Q: The target is a HEAT repeat-containing protein from Flavobacteriaceae: MNNLNLDNILSNRLDKDFLIQLFQEQKEVHTAAIQVALSNKQPQAWRATWILTHCTSKNDSRIIPYISNFIEKIPKQKDGQQRETIKILDKMKLNDEQEGKLFDICMSIWENLAKAPAVRYLAFKFIHKTCQKYPELSGEMSFISQDQYLETLSPGIQKNVKKIIKTGK

The starting minibinder is: MKKKKIKLIFELLRKLLKRPGKREFKRIVREAHEVVKEIKGDEEVAKELRKELKKFLKSIDPKFHSVRYVVAVLIKKAKE

Predicted complex (target, then binder):
């Protein structure tokens, strides 16, 4: 499938299960979708990122060369695409530089009370995972757990965040 | 001397708190990691470094998330 055909498919609302299967079965289509996800063309970039979330395996070799590119694009993306990009990156093993950049981005997303609760929640989970890896970052856990950051979450997400804070899981 | 290496690491870390640009931040972080790599084979120096890094981390304003992350990584690297 060439780039023109993929662009048309991603421009239209299509059967989710069909697209996921197509991307899983054809390496060339999966790789082309990465290039679309990293482009500035909307809604195609957002839709490509969403499909990749469903098609990307743990530490997916097709994503590895592009990890830094995905991280660097996050600040320029709208909430929905940011959410899906973080989901992709959460499946990947990150080196220290990549992890540190994503950690800082996630802190910024979480701190911005105007951002959608769903993307703030994914940012919170990444911060929490990183703080479990580095116990000396307990200050960051205390910082993000302050009431002012929880109050704007939707009720379901707020309940999940409070559970994580209470149990450390 | 052992103390010269520890002093150098903290000079580098204090530069990060001055909010350098992206490239300079990255360069300073890489240099700090190289110095830690040079001394981690000396258990007494590494133990002293970890102690001082933990103390430094507590003193950093929590909003310096990137710097606090760097220090946490260096503590772990000095232990390994």
């Amino acid at each position: 499938m060439n780039n023109l055909n993929l662009d048309n498919i991603l421009s239209n609302r299509l059967d989710k299960d069909f697209l996921i299967q197509l991307f899983q079965e054809q390496k060339e289509v999966h790789t082309a979708a990465i290039q679309v996800a990293l482009s500035n063309k909307q809604p195609q970039a957002w839709r490509a990122t969403w499909i990749l979330t469903h098609c990307t395996s743990k530490n997916d070799s097709r994503i590895i060369p592009y990890i830094s590119n995905f991280i660097e694009k996050i600040p320029k993306q709208k909430d929905g695409q940011q959410r899906e990009t973080i989901k992709i990156l959460d499946k990947m093993k990150l080196n220290d530089e990549q992890e540190g950049k994503l950690f800082d981005i996630c802190m910024s997303i979480w701190e911005n009370l105007a951002k959608a609760p769903a993307v703030r929640y994914l940012a919170f989970k990444f911060i929490h995972k990183t703080c479990q890896k580095y116990p000396e970052l307990s200050g960051e856990m205390s910082f993000i757990s302050q009431d002012q950051y929880l109050e704007t979450l939707s009720p379901g997400i707020q309940k999940n965040v409070k559970k994580i804070i209470k149990t450390g899981k | 001397m052992k103390k010269k290496k520890i002093k150098l690491i903290f000079e580098l870390l204090r530069k990060l708190l001055k909010r350098p640009g992206k490239r300079e931040f990255k360069r300073i972080v890489r240099e700090a990691h190289e110095v830690v790599k040079e001394i981690k084979g000396d258990e007494e120096v590494a133990k002293e470094l970890r102690k001082e890094l933990k103390k430094f981390l507590k003193s950093i304003d929590p909003k310096f998330h990137s710097v606090r992350y760097v220090v946490a990584v260096l503590i772990k690297k000095a232990k390994e």

A: Every structure and outcome discussed here comes from computational prediction rather than measurement.

Q: Gain, loss or no change from Leu57His in the binder?

A: A predicted loss. Leu57, in helix 3, rests against the target's Glu136. Histidine trades that packing for a hydrogen bond to the backbone of Glu136, and the binder's Ala72 loses contact with the target's Tyr134. The new bond apparently does not repay the lost packing, so the starting design remains the parent sequence.

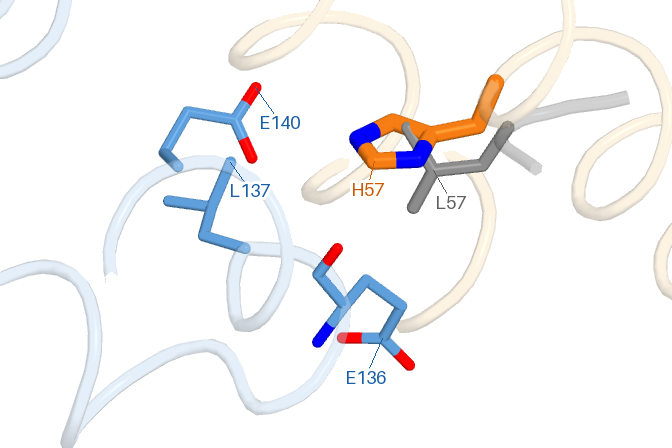
Leu57His near the target's Glu136, Leu137 and Glu140, with the old side chain in gray, the new one in orange and target residues in blue. Here and below, any dashes link polar atoms that lie close in one sampled model; only those that persist from model to model count as bonds in the text.

Q: Suppose Lys26Leu is introduced into the binder. What happens to its binding?

A: Little change is predicted. Lys26, in helix 2, forms a salt bridge with the target's Glu97 but also lies near the target's positively charged Lys101. Leucine gives up Glu97 and leans against Lys101 instead. Losing an attraction while relieving a repulsion may roughly balance out. Lys26 stays.

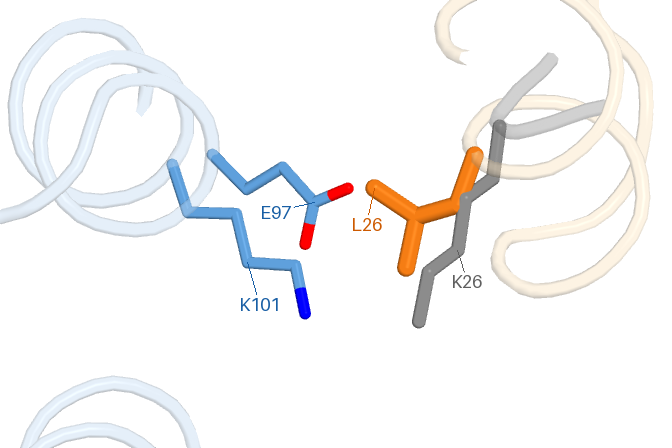
Lys26Leu beside the target's Glu97 and Lys101.

Q: Tell me whether the Pro62Ile variant gains or loses affinity for the target.

A: It gains a great deal of predicted affinity. Pro62, in a binder loop, only grazes the target's Glu140, whereas isoleucine fits against Gly139, Glu140 and Phe143. Elsewhere, binder Lys54 comes against target Glu136, and binder Arg30 loses its salt bridge to target Glu97. Burying a branched hydrophobic side chain beside an aromatic ring is the likely source of the gain. This variant becomes the parent sequence.

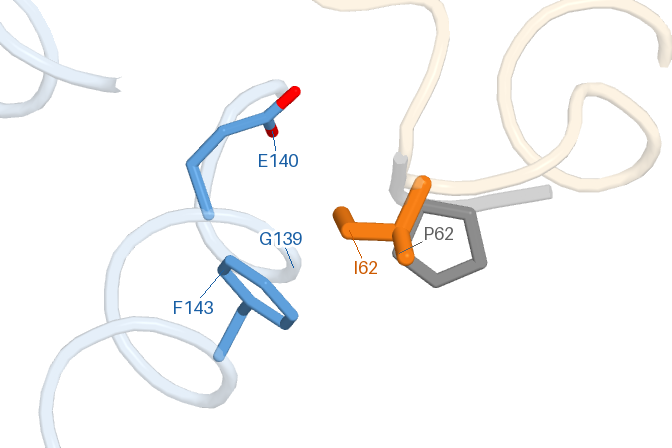
Pro62Ile with the target's Gly139, Glu140 and Phe143.

Q: Is Lys77His a gain, a loss or no change?

A: Essentially no change in predicted binding. Lys77, in helix 4, forms a salt bridge with the target's Asp96, which histidine hardly reaches. Binder Lys76 gains a hydrogen bond to the backbone of target Lys133, while binder Ile62 and His65 lose contact with target Gly139 and Phe143, respectively. These changes seem either minor or offsetting, and the mutation is not kept.

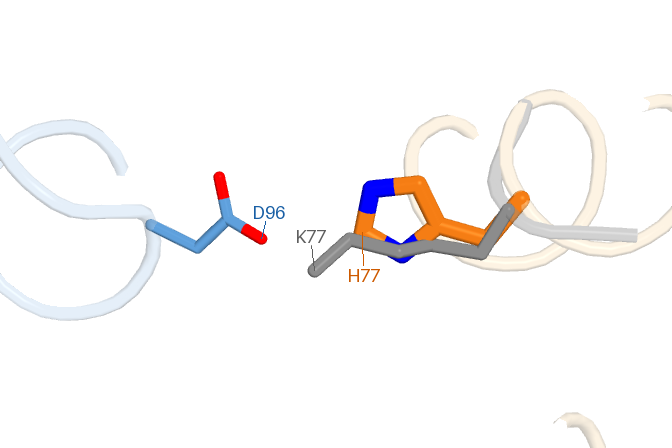
Lys77His near the target's Asp96.

Q: What happens to binding if the binder carries Lys54Arg?

A: It is expected to stay about the same. Lys54, in helix 3, lies against the target's Glu136. Arginine keeps that contact and adds a salt bridge, and binder His65 gains a hydrogen bond to target Glu140. Polar contacts compete with water, which may be why these bring no clear benefit. The parent sequence keeps Lys54.

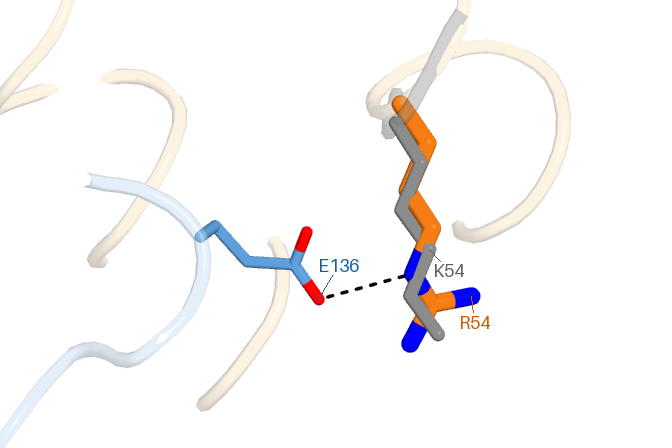
Lys54Arg beside the target's Glu136.

Q: Does the Lys63Ile variant gain or lose affinity?

A: It loses affinity in the prediction. Lys63, in the loop next to Ile62, lies against the target's Phe143, while isoleucine makes no lasting contact with the target. Lysine's long, flexible chain probably reaches the ring where a shorter, branched one cannot, despite being more hydrophobic. Lys63 stays.

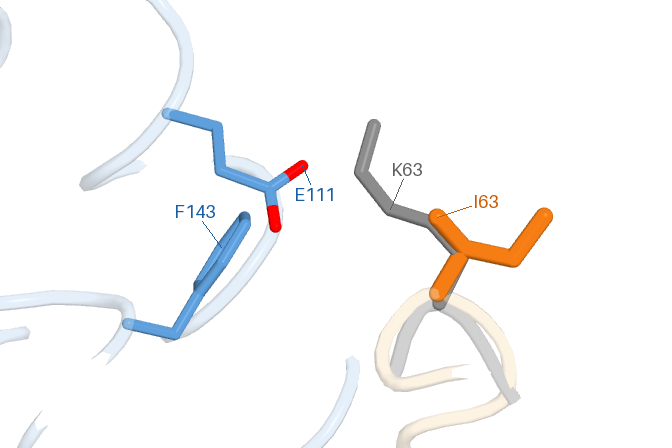
Lys63Ile with the target's Glu111 and Phe143.

Q: Gain, loss or no change from Lys22His?

A: No real change is predicted. Lys22, in helix 2, only brushes the target's Glu72, and histidine has no persistent partner on the target. There seems to be little to lose here, and the parent sequence is unchanged.

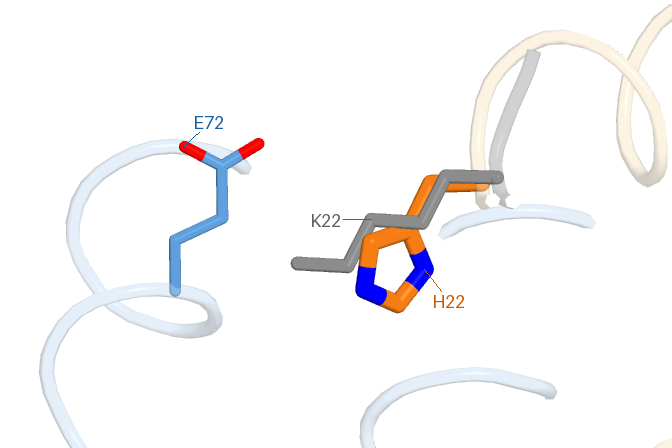
Lys22His near the target's Glu72.

Q: Suppose Lys77Val is introduced. How does binding respond?

A: Hardly at all, by the prediction. Valine removes the salt bridge from helix 4 to the target's Asp96 and offers nothing in its place, and binder Lys54 parts from target Glu136. Since histidine is tolerated here too, that salt bridge appears dispensable. With nothing gained, Lys77 remains.

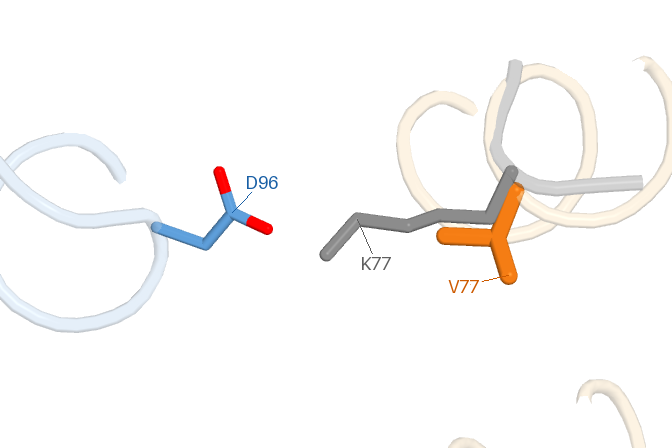
Lys77Val near the target's Asp96.

Q: Tell me whether the Lys55Glu variant gains or loses affinity.

A: Neither; predicted affinity is about the same. Position 55, in helix 3, does not engage the target as either lysine or glutamate, which probably explains why even a charge reversal matters so little. It is not carried forward.

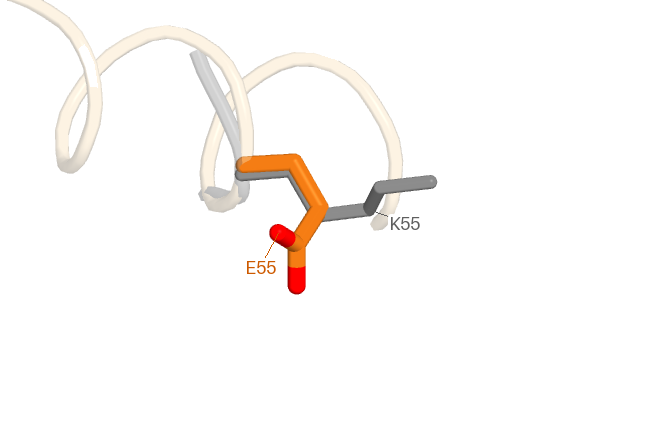
Lys55Glu, with no target residue close enough to be drawn.

Q: Does Ile75Lys bring a gain, a loss or no change?

A: A large predicted loss. Ile75, in helix 4, sits against the target's Glu136. Lysine keeps that contact and adds a salt bridge, but the binder shifts on the target, and its Lys54 and His65 come away from target Glu136 and Phe143, respectively. Isoleucine's nonpolar bulk may help seat the helix in a way that a charge pair cannot replace. Ile75 stays.

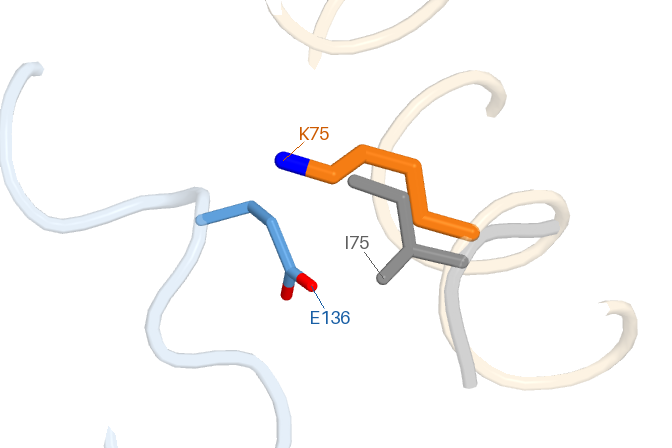
Ile75Lys beside the target's Glu136.

Q: If Tyr69Arg goes into the binder, what happens to its binding?

A: It is predicted to weaken. Tyr69, in helix 4, hydrogen-bonds to the target's Glu99 and the backbone of Asp96, and nestles among Glu99, Gly100, Phe103, Thr130 and Tyr134. Arginine keeps the backbone bond and the contacts with Gly100 and Phe103, forms a salt bridge with Glu99 and reaches Leu137, but loses Thr130 and Tyr134. Binder Arg30 also regains its salt bridge to target Glu97, while binder Lys26 nears the like charge of target Lys101. The site seems to suit an aromatic ring with a polar tip better than a flexible charged chain, and Tyr69 is retained.

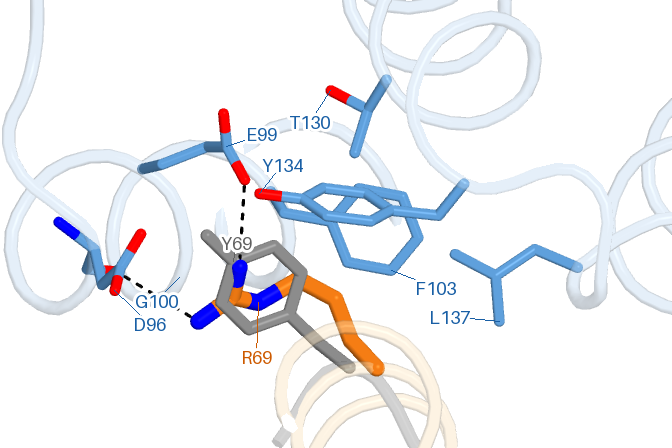
Tyr69Arg among the target's Asp96, Glu99, Gly100, Phe103, Thr130, Tyr134 and Leu137.

Q: Does the Ala72Thr variant gain or lose affinity for the target?

A: It loses predicted affinity. Both residues at this helix 4 position touch the target's Tyr134 and Leu137, and elsewhere binder Lys54 loses contact with target Glu136. The contacts do not clearly explain the result, though threonine's extra bulk or its hydroxyl may fit poorly in a close, largely nonpolar space. Ala72 stays.

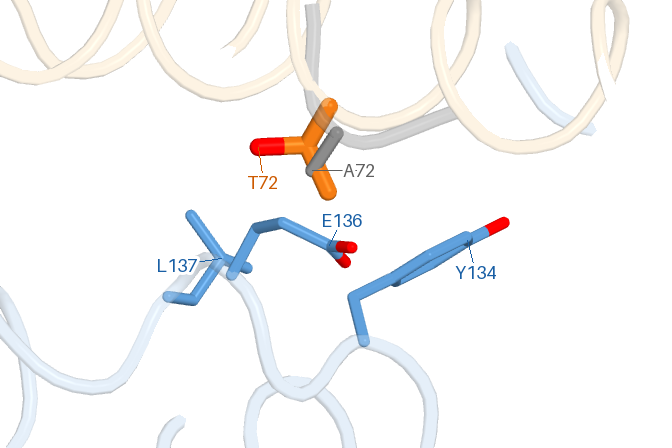
Ala72Thr with the target's Tyr134, Glu136 and Leu137.

Q: Gain, loss or no change from Ile75Asn?

A: A loss in predicted binding. Asparagine replaces isoleucine's packing against the target's Glu136 with a hydrogen bond. Both lysine and asparagine offer that glutamate a polar partner and both fare worse, which suggests that nonpolar shape is what counts at position 75. The parent sequence keeps isoleucine.

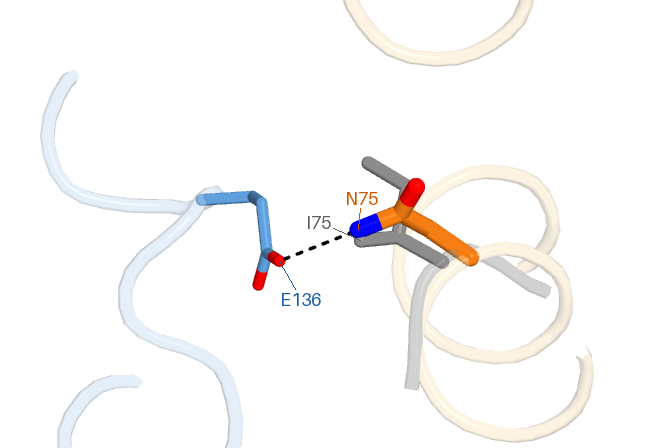
Ile75Asn beside the target's Glu136.

Q: Suppose the binder takes Ile62Gly. What happens to binding?

A: It is predicted to weaken sharply. Without a side chain, this loop position gives up its fit against the target's Gly139, Glu140 and Phe143 and only skims Glu140. Binder Lys63 and Lys54 also lose target Phe143 and Glu136, respectively, although binder His65 gains a hydrogen bond to Glu140. With proline and glycine both far behind isoleucine, covering this patch looks important. Ile62 stays.

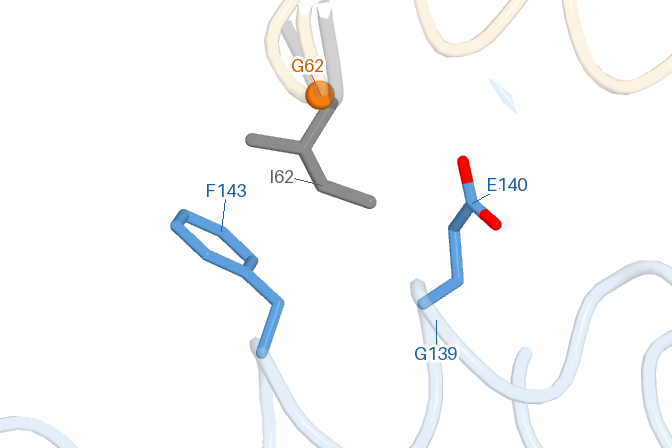
Ile62Gly with the target's Gly139, Glu140 and Phe143.

Q: Tell me whether Val35Ile raises or lowers affinity.

A: Neither; computed affinity is about level. Position 35, in helix 2, has no stable contact with the target before or after, and the binder presumably accommodates the slightly larger side chain. Val35 remains.

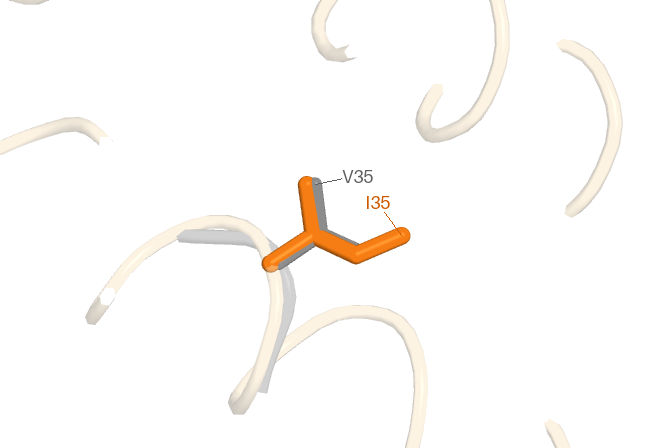
Val35Ile, with no target residue near enough to be shown.

Q: Is Ala72Arg a gain, a loss or no change?

A: A large predicted loss. Alanine in helix 4 sits against the target's Tyr134 and Leu137, but with arginine the prediction cannot place the binder reliably, so no new contacts can be described. Taken with Ala72Thr, this suggests there is room for only a small side chain. The parent sequence keeps Ala72.

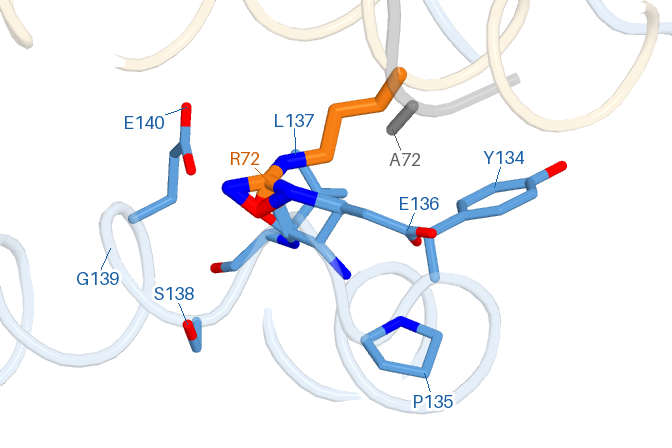
Ala72Arg with the target's stretch from Tyr134 to Glu140.

Q: What happens to binding if Val73Ile is introduced?

A: It is expected to weaken. In the parent sequence, Val73 in helix 4 touches the target's Asp96 and Tyr134, and isoleucine does the same, so the contacts do not explain the loss. Crowding by the larger side chain is one possibility. Val73 stays.

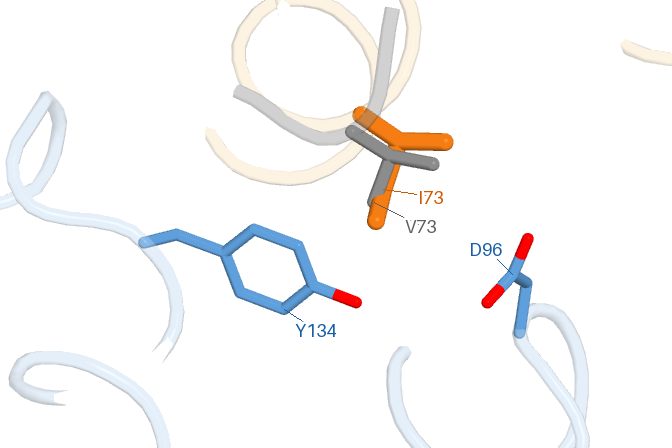
Val73Ile beside the target's Asp96 and Tyr134.

Q: Does the Ser66Arg variant gain or lose affinity?

A: It gains predicted affinity. In the parent sequence, Ser66 in helix 4 makes only glancing contact with the target's Asp104. Arginine lies along both Asp104 and Lys101, and the neighbouring binder His65 gains contact with target Phe103 and a hydrogen bond to target Glu140. The broader packing appears to outweigh having a positive charge near Lys101. The mutation joins the parent sequence.

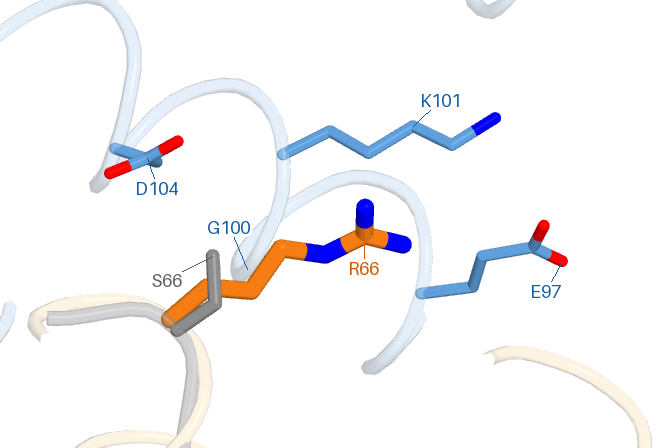
Ser66Arg with the target's Glu97, Gly100, Lys101 and Asp104.

Q: Which design is the best overall?

A: Pro62Ile+Ser66Arg, which has a confidently modelled interface and is predicted to bind far better than the starting design. Its sequence is: MKKKKIKLIFELLRKLLKRPGKREFKRIVREAHEVVKEIKGDEEVAKELRKELKKFLKSIDIKFHRVRYVVAVLIKKAKE

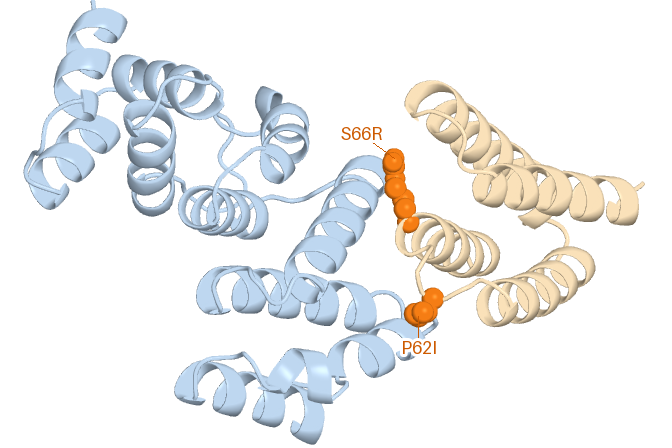
The whole final complex, with the target in pale blue, the binder in pale orange and the side chains of Pro62Ile+Ser66Arg as orange spheres.

Q: What does this target want from a binder?

A: The predictions favor close packing by the binder's helix 4 and the loop before it. In the loop, they favor a hydrophobic side chain such as Ile62 over the target's Gly139, Glu140 and Phe143, with the long Lys63 also reaching Phe143. In the helix, they favor the long Arg66 along target Lys101 and Asp104, the aromatic Tyr69 among target Glu99, Phe103 and Tyr134, and the small Ala72 and compact Val73 against target Tyr134. Nonpolar Ile75, with Leu57 from helix 3, is preferred against target Glu136. Binder His65 and Arg68 also sit in the modelled interface, though no variant tests them.

The predictions argue against enlarging binder positions 72 and 73, shortening 62 or 63, or trading the packing at 57, 69 and 75 for a hydrogen bond or salt bridge. The mutations at 22, 26, 35, 54, 55 and 77 make little difference. Although this face of the target is rich in acidic residues, predicted binding depends more on how well a side chain fits than on adding an opposite charge.